The target is a gammaproteobacterial 2-amino-4-hydroxy-6-hydroxymethyldihydropteridine pyrophosphokinase: MDWYYLSLGANIEPENHLQKAIETIIEKFGAAFLSPIVQTQPCNINTSNVFLNAVMIIRTDLAPDDLKAYFVELEEQEGRDRTDPLSSQKDRPLDIDILSVSDKLSVEPFTTSEEPYTRICIEAAQGAKANTHAISVLGHLTSDRAATIHFDHGGSHIFIVEDRPDSLLQNLETALCSK

Our starting design is a 94-residue minibinder: MKRTREERERARKQFEEDRAYLEAAVRNHRRRLAERGLPPSEEQERADDADLERFIAVLEALADSDDPGREVRLRLTLGDSEGESTTITFYNLR

The two are predicted to dock like this:
């Protein structure tokens, strides 16, 4: 079982698409680290769409190719049409990228990422001022703080801890690695 | 709604897991404070312990209830002298 570092973005109905994606991921994998949701500025192209970004950490025994296939399927469920030959030229309702995989748990894959939106999300989790945006995740309204979210499908309950990332990663490792 | 013996045993096991998660989060919060040289006052520690005891009592009552279908939200906030906090929230979903 390895730790997977995820970058999520949306610019078509981004609150709705991010909420569904994050909830689906938490329900499938049982627990996750979730950064604040950050609204980013549009670039200098003609779009009026709001961009929202977040980063997540999950743990799974799925191989990288199988996890990627799962995320491709999730993106298609949210309205991504990869059979459209112009799809690369259009706004996307949901993007989920696997940034890295590791047997070690840290924030380093986010803080050293070449993607500025990834760095903005983890820096916000570490206390940097950011334009955070609240969305609902399994009945919990997100805040300007990062969280670990634990979902037990068999018991139908959710535990959420909001704290600094170093404490949250310790909670996540304790919950999923059981000592 | 009436629970079977098996359902009651599952609910009790789940309570023990929930308590362990909660106690781990509280322990991690306290360890962080100790590492920063900011142990809570005796008064704060007693208040936090009282809040934790109430939180656990509600989780246990849910596990022992014959009516598990009600949604319950519990919140525990553990502060420090730097104005940061650890917030723990539990939702019991239908």
């Amino acid at each position: 079982m390895d730790w997977y570092y995820l970058s999520l973005g949306a610019n078509i109905e981004p609150e709705n698409h991010l909420q569904k994606a994050i909830e689906t991921i938490i329900e499938k994998f049982g627990a996750a680290f979730l950064s604040p949701i950050v609204q980013t500025q549009p670039c200098n192209i003609n779009t009026s769409n709001v961009f929202l970004n977040a980063v997540m950490i999950i743990r799974t025994d799925l191989a990288p190719d199988d996890l990627k296939a799962y995320f491709v399927e999730l993106e298609e469920q949210e309205g991504r049409d990869r059979t459209d030959p112009l799809s690369s030229q259009k706004d996307r309702p949901l993007d989920i990228d696997i940034l890295s995989v590791s047997d070690k748990l840290s924030v380093e894959p986010f803080t050293t990422s070449e993607e500025p939106y990834t760095r903005i999300c983890i820096e916000a989790a570490q206390g940097a001022k950011a334009n955070t945006h609240a969305i609902s995740v399994l009945g919990h309204l997100t805040s300007d703080r990062a969280a670990t979210i634990h979902f037990d499908h068999g018991g139908s309950h959710i535990f959420i801890v909001e704290d600094r990332p170093d404490s949250l990663l310790q909670n996540l490792e304790t919950a999923l690695c059981s000592k | 709604m009436k629970r079977t013996r098996e359902e009651r045993e599952r609910a009790r096991k789940q309570f023990e897991e929930d308590r362990a998660y909660l106690e781990a989060a509280v322990r991690n919060h306290r360890r962080r404070l100790a590492e920063r040289g900011l142990p809570p006052s005796e008064e704060q520690e007693r208040a936090d312990d009282a809040d934790l005891e109430r939180f656990i009592a509600v989780l246990e009552a849910l596990a022992d209830s014959d009516d598990p279908g009600r949604e319950v939200r519990l919140r525990l906030t553990l502060g420090d002298s730097e104005g940061e906090s650890t917030t723990i929230t539990f939702y019991n979903l239908r």

The site centres on a target strand, H157 to E162. The binder's second strand pairs with it through backbone hydrogen bonds, while the binder's first helix covers the target's H157 and F159 and reaches N171 and A175 on a neighbouring helix. All the structures and binding effects we discuss are computed, and none is measured.

Would you expect T86→R, F90→T and Y91→S together to help this binder engage the target? No, they are predicted to hinder it greatly. In the binder's second strand, T86 hydrogen-bonds to target D163, F90 lies against H157 and F159, and Y91 against G139, H140, I158 and I160. The variant cannot be placed reliably. Losing two aromatic rings may be costly, but this trial cannot separate the swaps. The starting design remains the current lead.

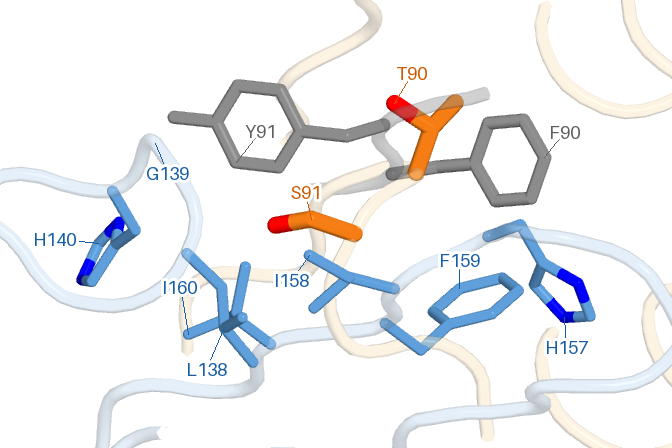
Y91→S and F90→T are laid onto the earlier pose near target H140, H157 and F159, with old side chains gray, new ones orange and target residues blue. In every panel, a dashed line is a polar contact in that particular model; some don't hold up in repeat predictions, and the text doesn't count them.

Is binding preserved, improved or reduced following A25→Y, T89→V and F90→D? Roughly preserved, in the prediction. On the first helix, A25 only grazes target N171, whereas tyrosine meets V161 and N171 and hydrogen-bonds to D163. Binder position 89 keeps its backbone pairing with I160, and D90 still touches H157 and F159. Gains and costs may cancel, and we keep none of these swaps.

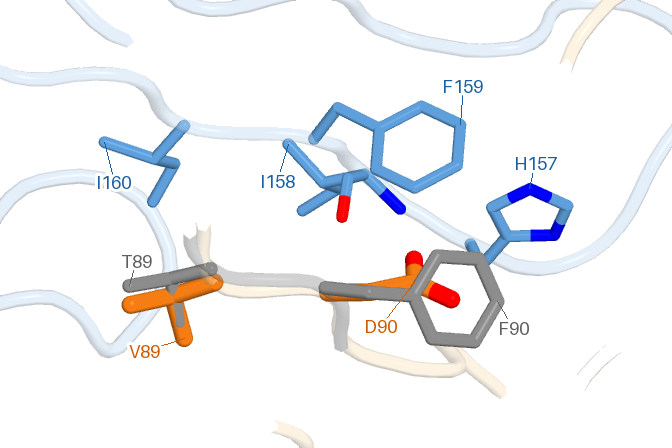
F90→D and T89→V appear beside target H157 to I160.

Does I88→F render the binder less effective? Yes, it is predicted to bind less well. In the second strand, I88 rests on target F159 and V161, and with phenylalanine no dependable binding arrangement emerges. The ring may fit poorly here despite being hydrophobic, so isoleucine stays.

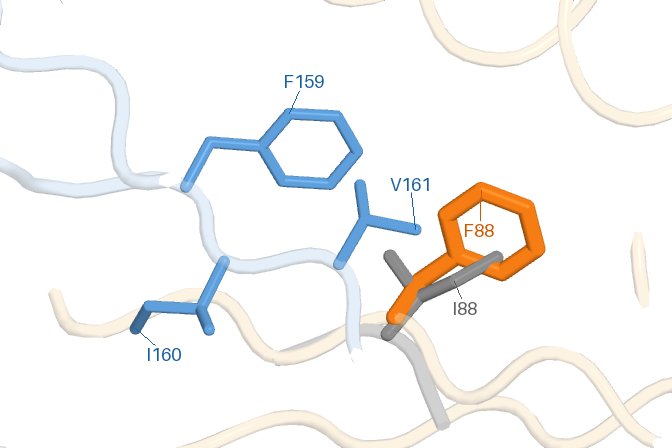
I88→F is shown with target F159, I160 and V161.

Can you say whether E84→L raises binding? It doesn't; it lowers predicted binding. E84, also in the second strand, forms a salt bridge with target R164. Uncharged leucine finds no lasting partner, and the binder sits differently. The charge pair plausibly helps position this design, and we retain glutamate.

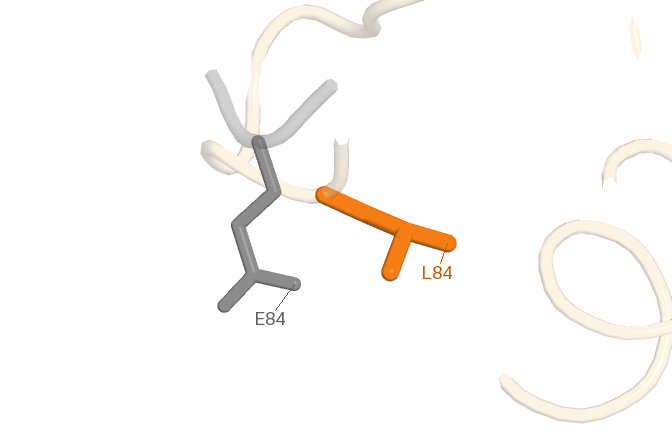
E84→L is shown with the old binder laid onto the new pose.

How does Y21→F change affinity for the target? It is predicted to raise it greatly. On the first helix, Y21 touches target F159 and A175. Phenylalanine keeps both and adds V161 and T174, although binder D18 loses its hydrogen bond to H157. Shedding the hydroxyl probably lets the ring settle into this largely nonpolar patch. This becomes the current lead.

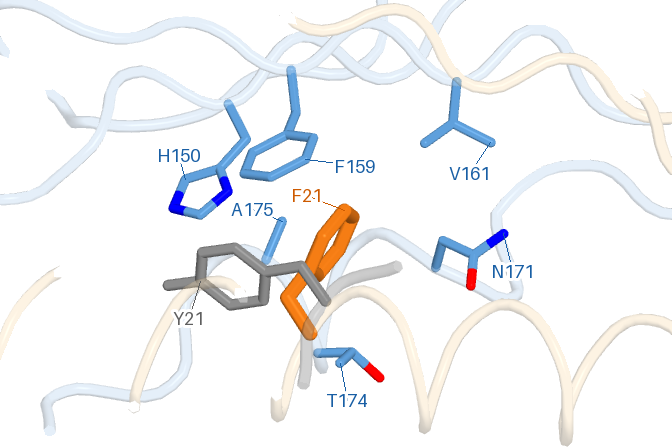
Y21→F appears among target F159, V161, T174 and A175.

What consequence do Q14→K, R36→K and F90→L have for binding? Predicted binding becomes much weaker. On the first helix, position 14 trades contacts with target H153 and G154 for a salt bridge to D152, and position 36 leaves the like-charged R164. In the strand, L90 touches H157 and F159 as phenylalanine does. These contacts do not explain the drop, and all three swaps are discarded.

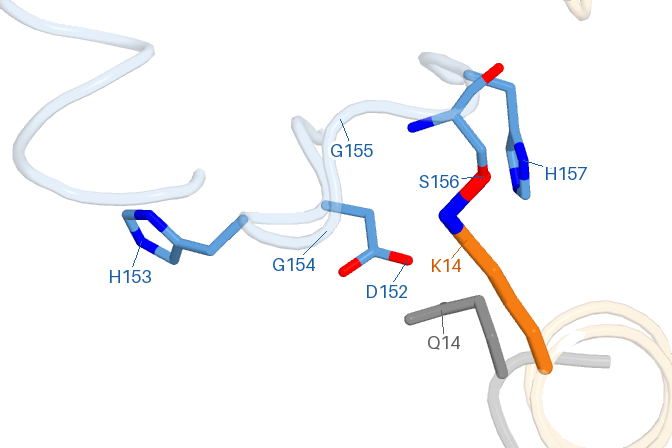
Q14→K is shown beside target D152 to H157.

Would you expect I88→V to help the binder engage? No, it is expected to hinder engagement severely. Valine, one carbon smaller, still reaches target V161 but loses F159. New contacts elsewhere, including a salt bridge from binder R75 to target E162, do not compensate. Isoleucine seems to fill this space better, and it stays.

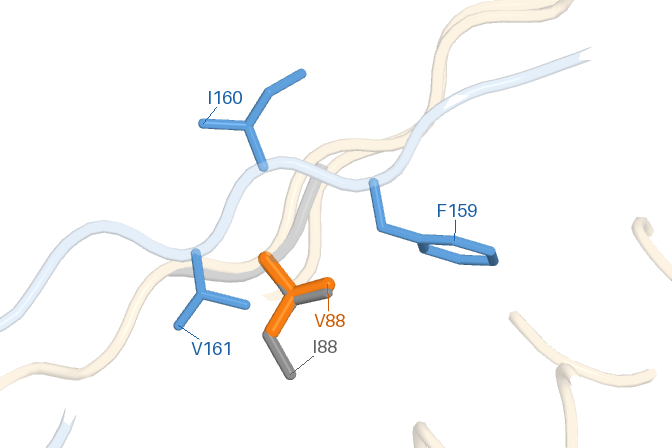
I88→V appears opposite target F159, I160 and V161.

Is binding preserved, improved or reduced following N92→D? Computed binding is about preserved. N92, in the second strand, brushes target S156 and H157, while aspartate rests against H157. Binder D18 and N28 gain hydrogen bonds, but F21 loses touch with target T174. The reshuffle brings no clear benefit, so the current lead stands.

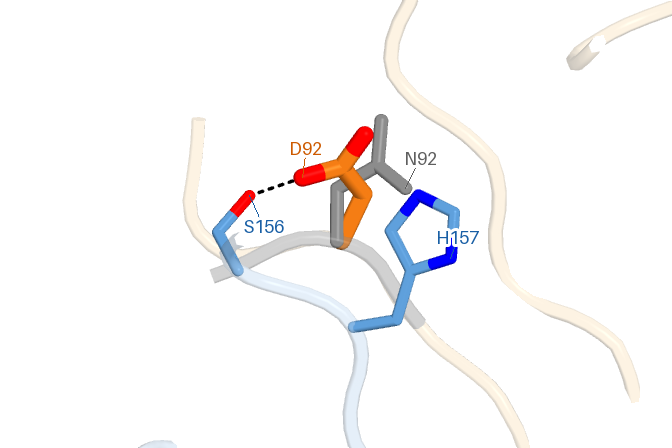
N92→D is shown with target S156 and H157.

Does R32→T render the binder less effective? No, it is predicted to be more effective. In the current lead, R32 on the first helix only skims target D166 and S167. Threonine sits against S167 and hydrogen-bonds to Q170, while binder D18 and N28 gain hydrogen bonds to H157 and T174. A short polar side chain may suit this polar helical surface better. We carry the swap forward.

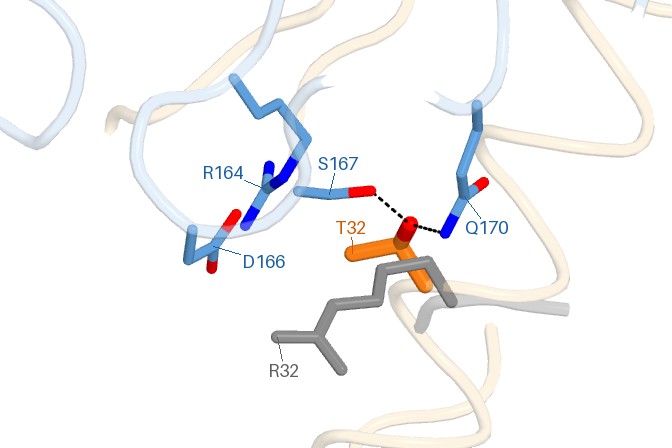
R32→T appears near target R164, D166, S167 and Q170.

Can you say whether Q14→E, E17→G and N92→F raise binding? They do, according to the prediction. Binder F92 lies against target H157, which asparagine hardly reaches. E14 keeps its own H157 contact but brings a negative charge near D152, and position 17 has no steady partner before or after. Elsewhere, binder H29 gains a hydrogen bond to D163, while N28 and T32 lose some. Ring packing against histidine could help, but no swap is isolated. All three enter the current lead.

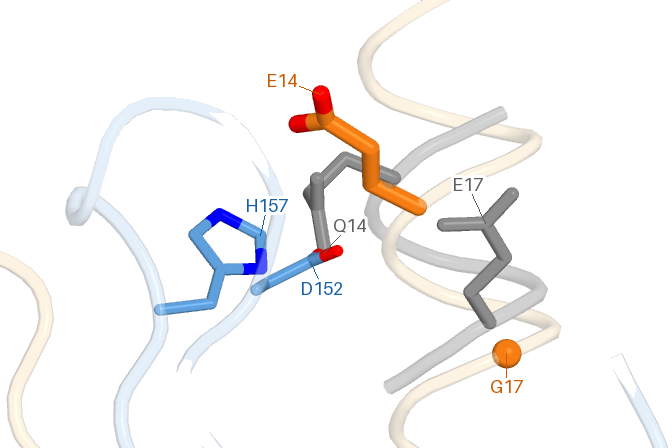
Q14→E and E17→G are shown with target D152 and H157.

How do R5→P, L22→V and D48→N change affinity? They are predicted to lower it sharply. Binder positions 5 and 48 make no lasting target contact in either form, while shortening L22 removes its contact with target F159. The binder shifts, and its F21 loses V161. Proline might disturb the first helix, or the lost packing might matter. We keep none of them.

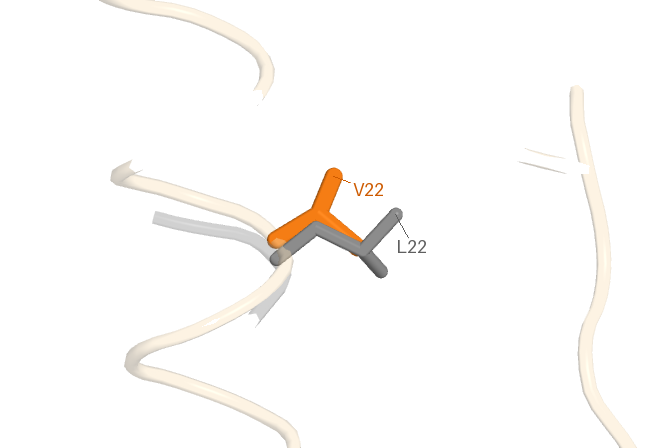
L22→V is shown with the old binder laid onto the new pose.

What consequence does S85→T have for binding? Essentially none is predicted. In the second strand, serine grazes target R145 and threonine grazes R164. The added methyl group apparently has little to press against, and serine stays.

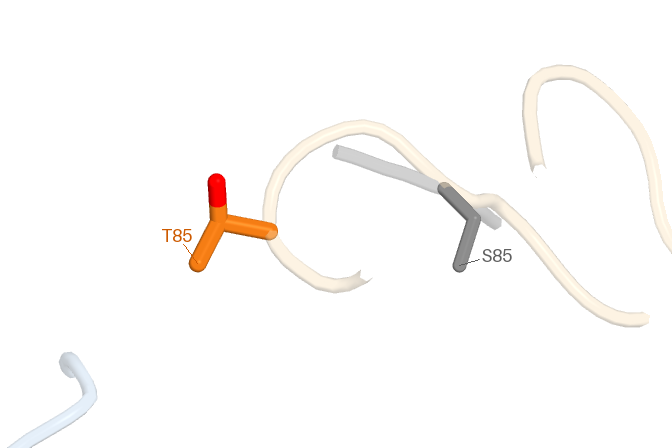
S85→T appears with the old binder superimposed on the new pose.

Would you expect H29→K to help the binder engage? No, it is predicted to hinder engagement. On the first helix, H29 rests against and hydrogen-bonds to target D163, and also makes a backbone hydrogen bond to S167. Lysine offers only a salt bridge to D163, and binder T32 and R36 lose their packing against D166, S167 and R164. One charge pair seems a poor exchange for that close fit, so we keep histidine.

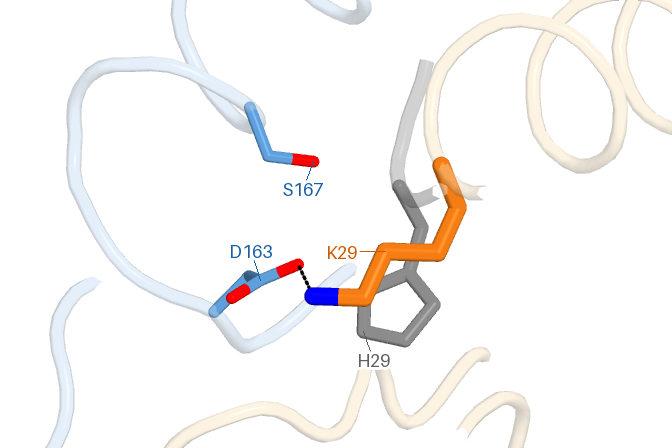
H29→K is shown beside target D163 and S167.

Is binding preserved, improved or reduced following L22→V alone? It is modelled as roughly preserved. This first-helix position again loses target F159, at little apparent cost. The earlier sharp drop therefore probably involves R5→P, D48→N or the combination of swaps. The current lead is unchanged.

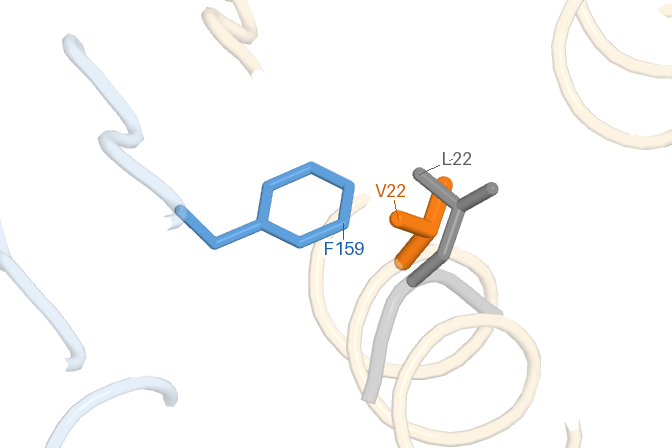
L22→V appears with target F159.

Does I88→W render the binder less effective? Yes, far less effective in the prediction. Both side chains touch target V161 in this design, so the contacts alone offer no explanation. Taken with phenylalanine and valine, tryptophan suggests that this strand position needs a particular size and shape. Isoleucine stays.

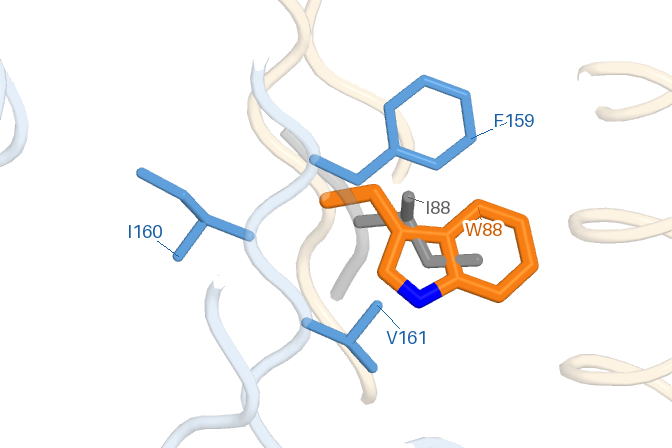
I88→W is shown against target F159, I160 and V161.

Can you say whether A24→Q raises binding? It doesn't; predicted binding is about flat. Alanine on the first helix skims target N171 and T174, and the longer glutamine settles against T174. That contact appears to add little, and we leave the swap behind.

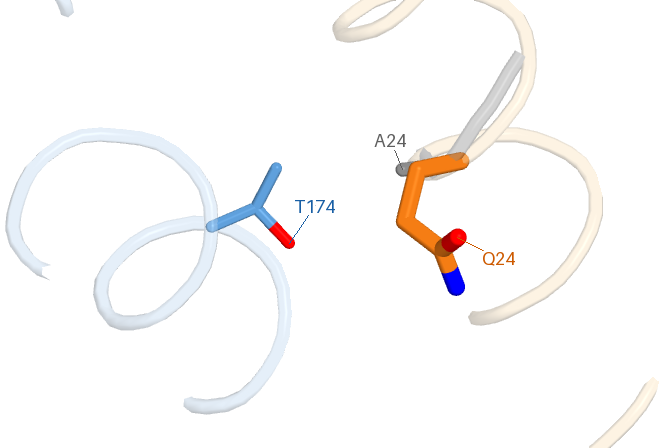
A24→Q appears beside target T174.

The best design overall carries Q14→E, E17→G, Y21→F, R32→T and N92→F. It is predicted to bind far better than the start, with a confidently modelled interface.

Its sequence is: MKRTREERERARKEFEGDRAFLEAAVRNHRRTLAERGLPPSEEQERADDADLERFIAVLEALADSDDPGREVRLRLTLGDSEGESTTITFYFLR

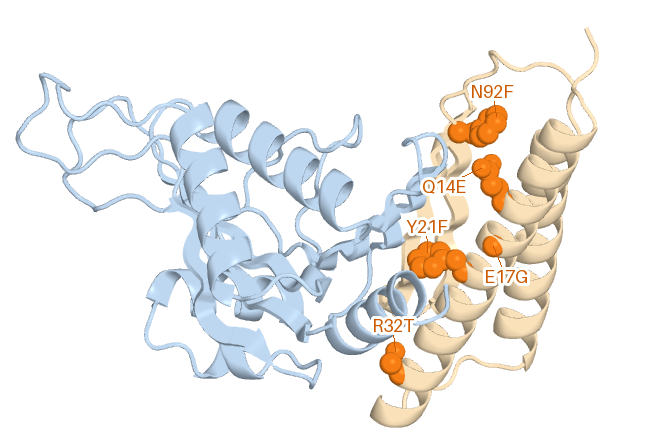
The whole final complex shows the target in pale blue and the binder in pale orange, with side chains that differ from the start as orange spheres.

So what does this target want from a binder? The predictions favor well-fitted hydrophobic side chains around its F159 and V161: phenylalanine at binder position 21, which also reaches H150, N171 and A175, and isoleucine at 88. Along the binder's strand, they favor designs with Y91 against target H140 and I160 and F92 against H157, though neither ring is tested alone. At the polar end of the site, they favor histidine at 29 against target D163, compact threonine at 32 against D166 and S167, and, at least in the starting design, glutamate at 84 opposite R164.

Binder positions 22, 24 and 85 tolerate the swaps tried. The predictions argue against a hydroxyl on the ring at 21, a smaller or bulkier side chain at 88, and trading the close fit at 29 for a lone salt bridge.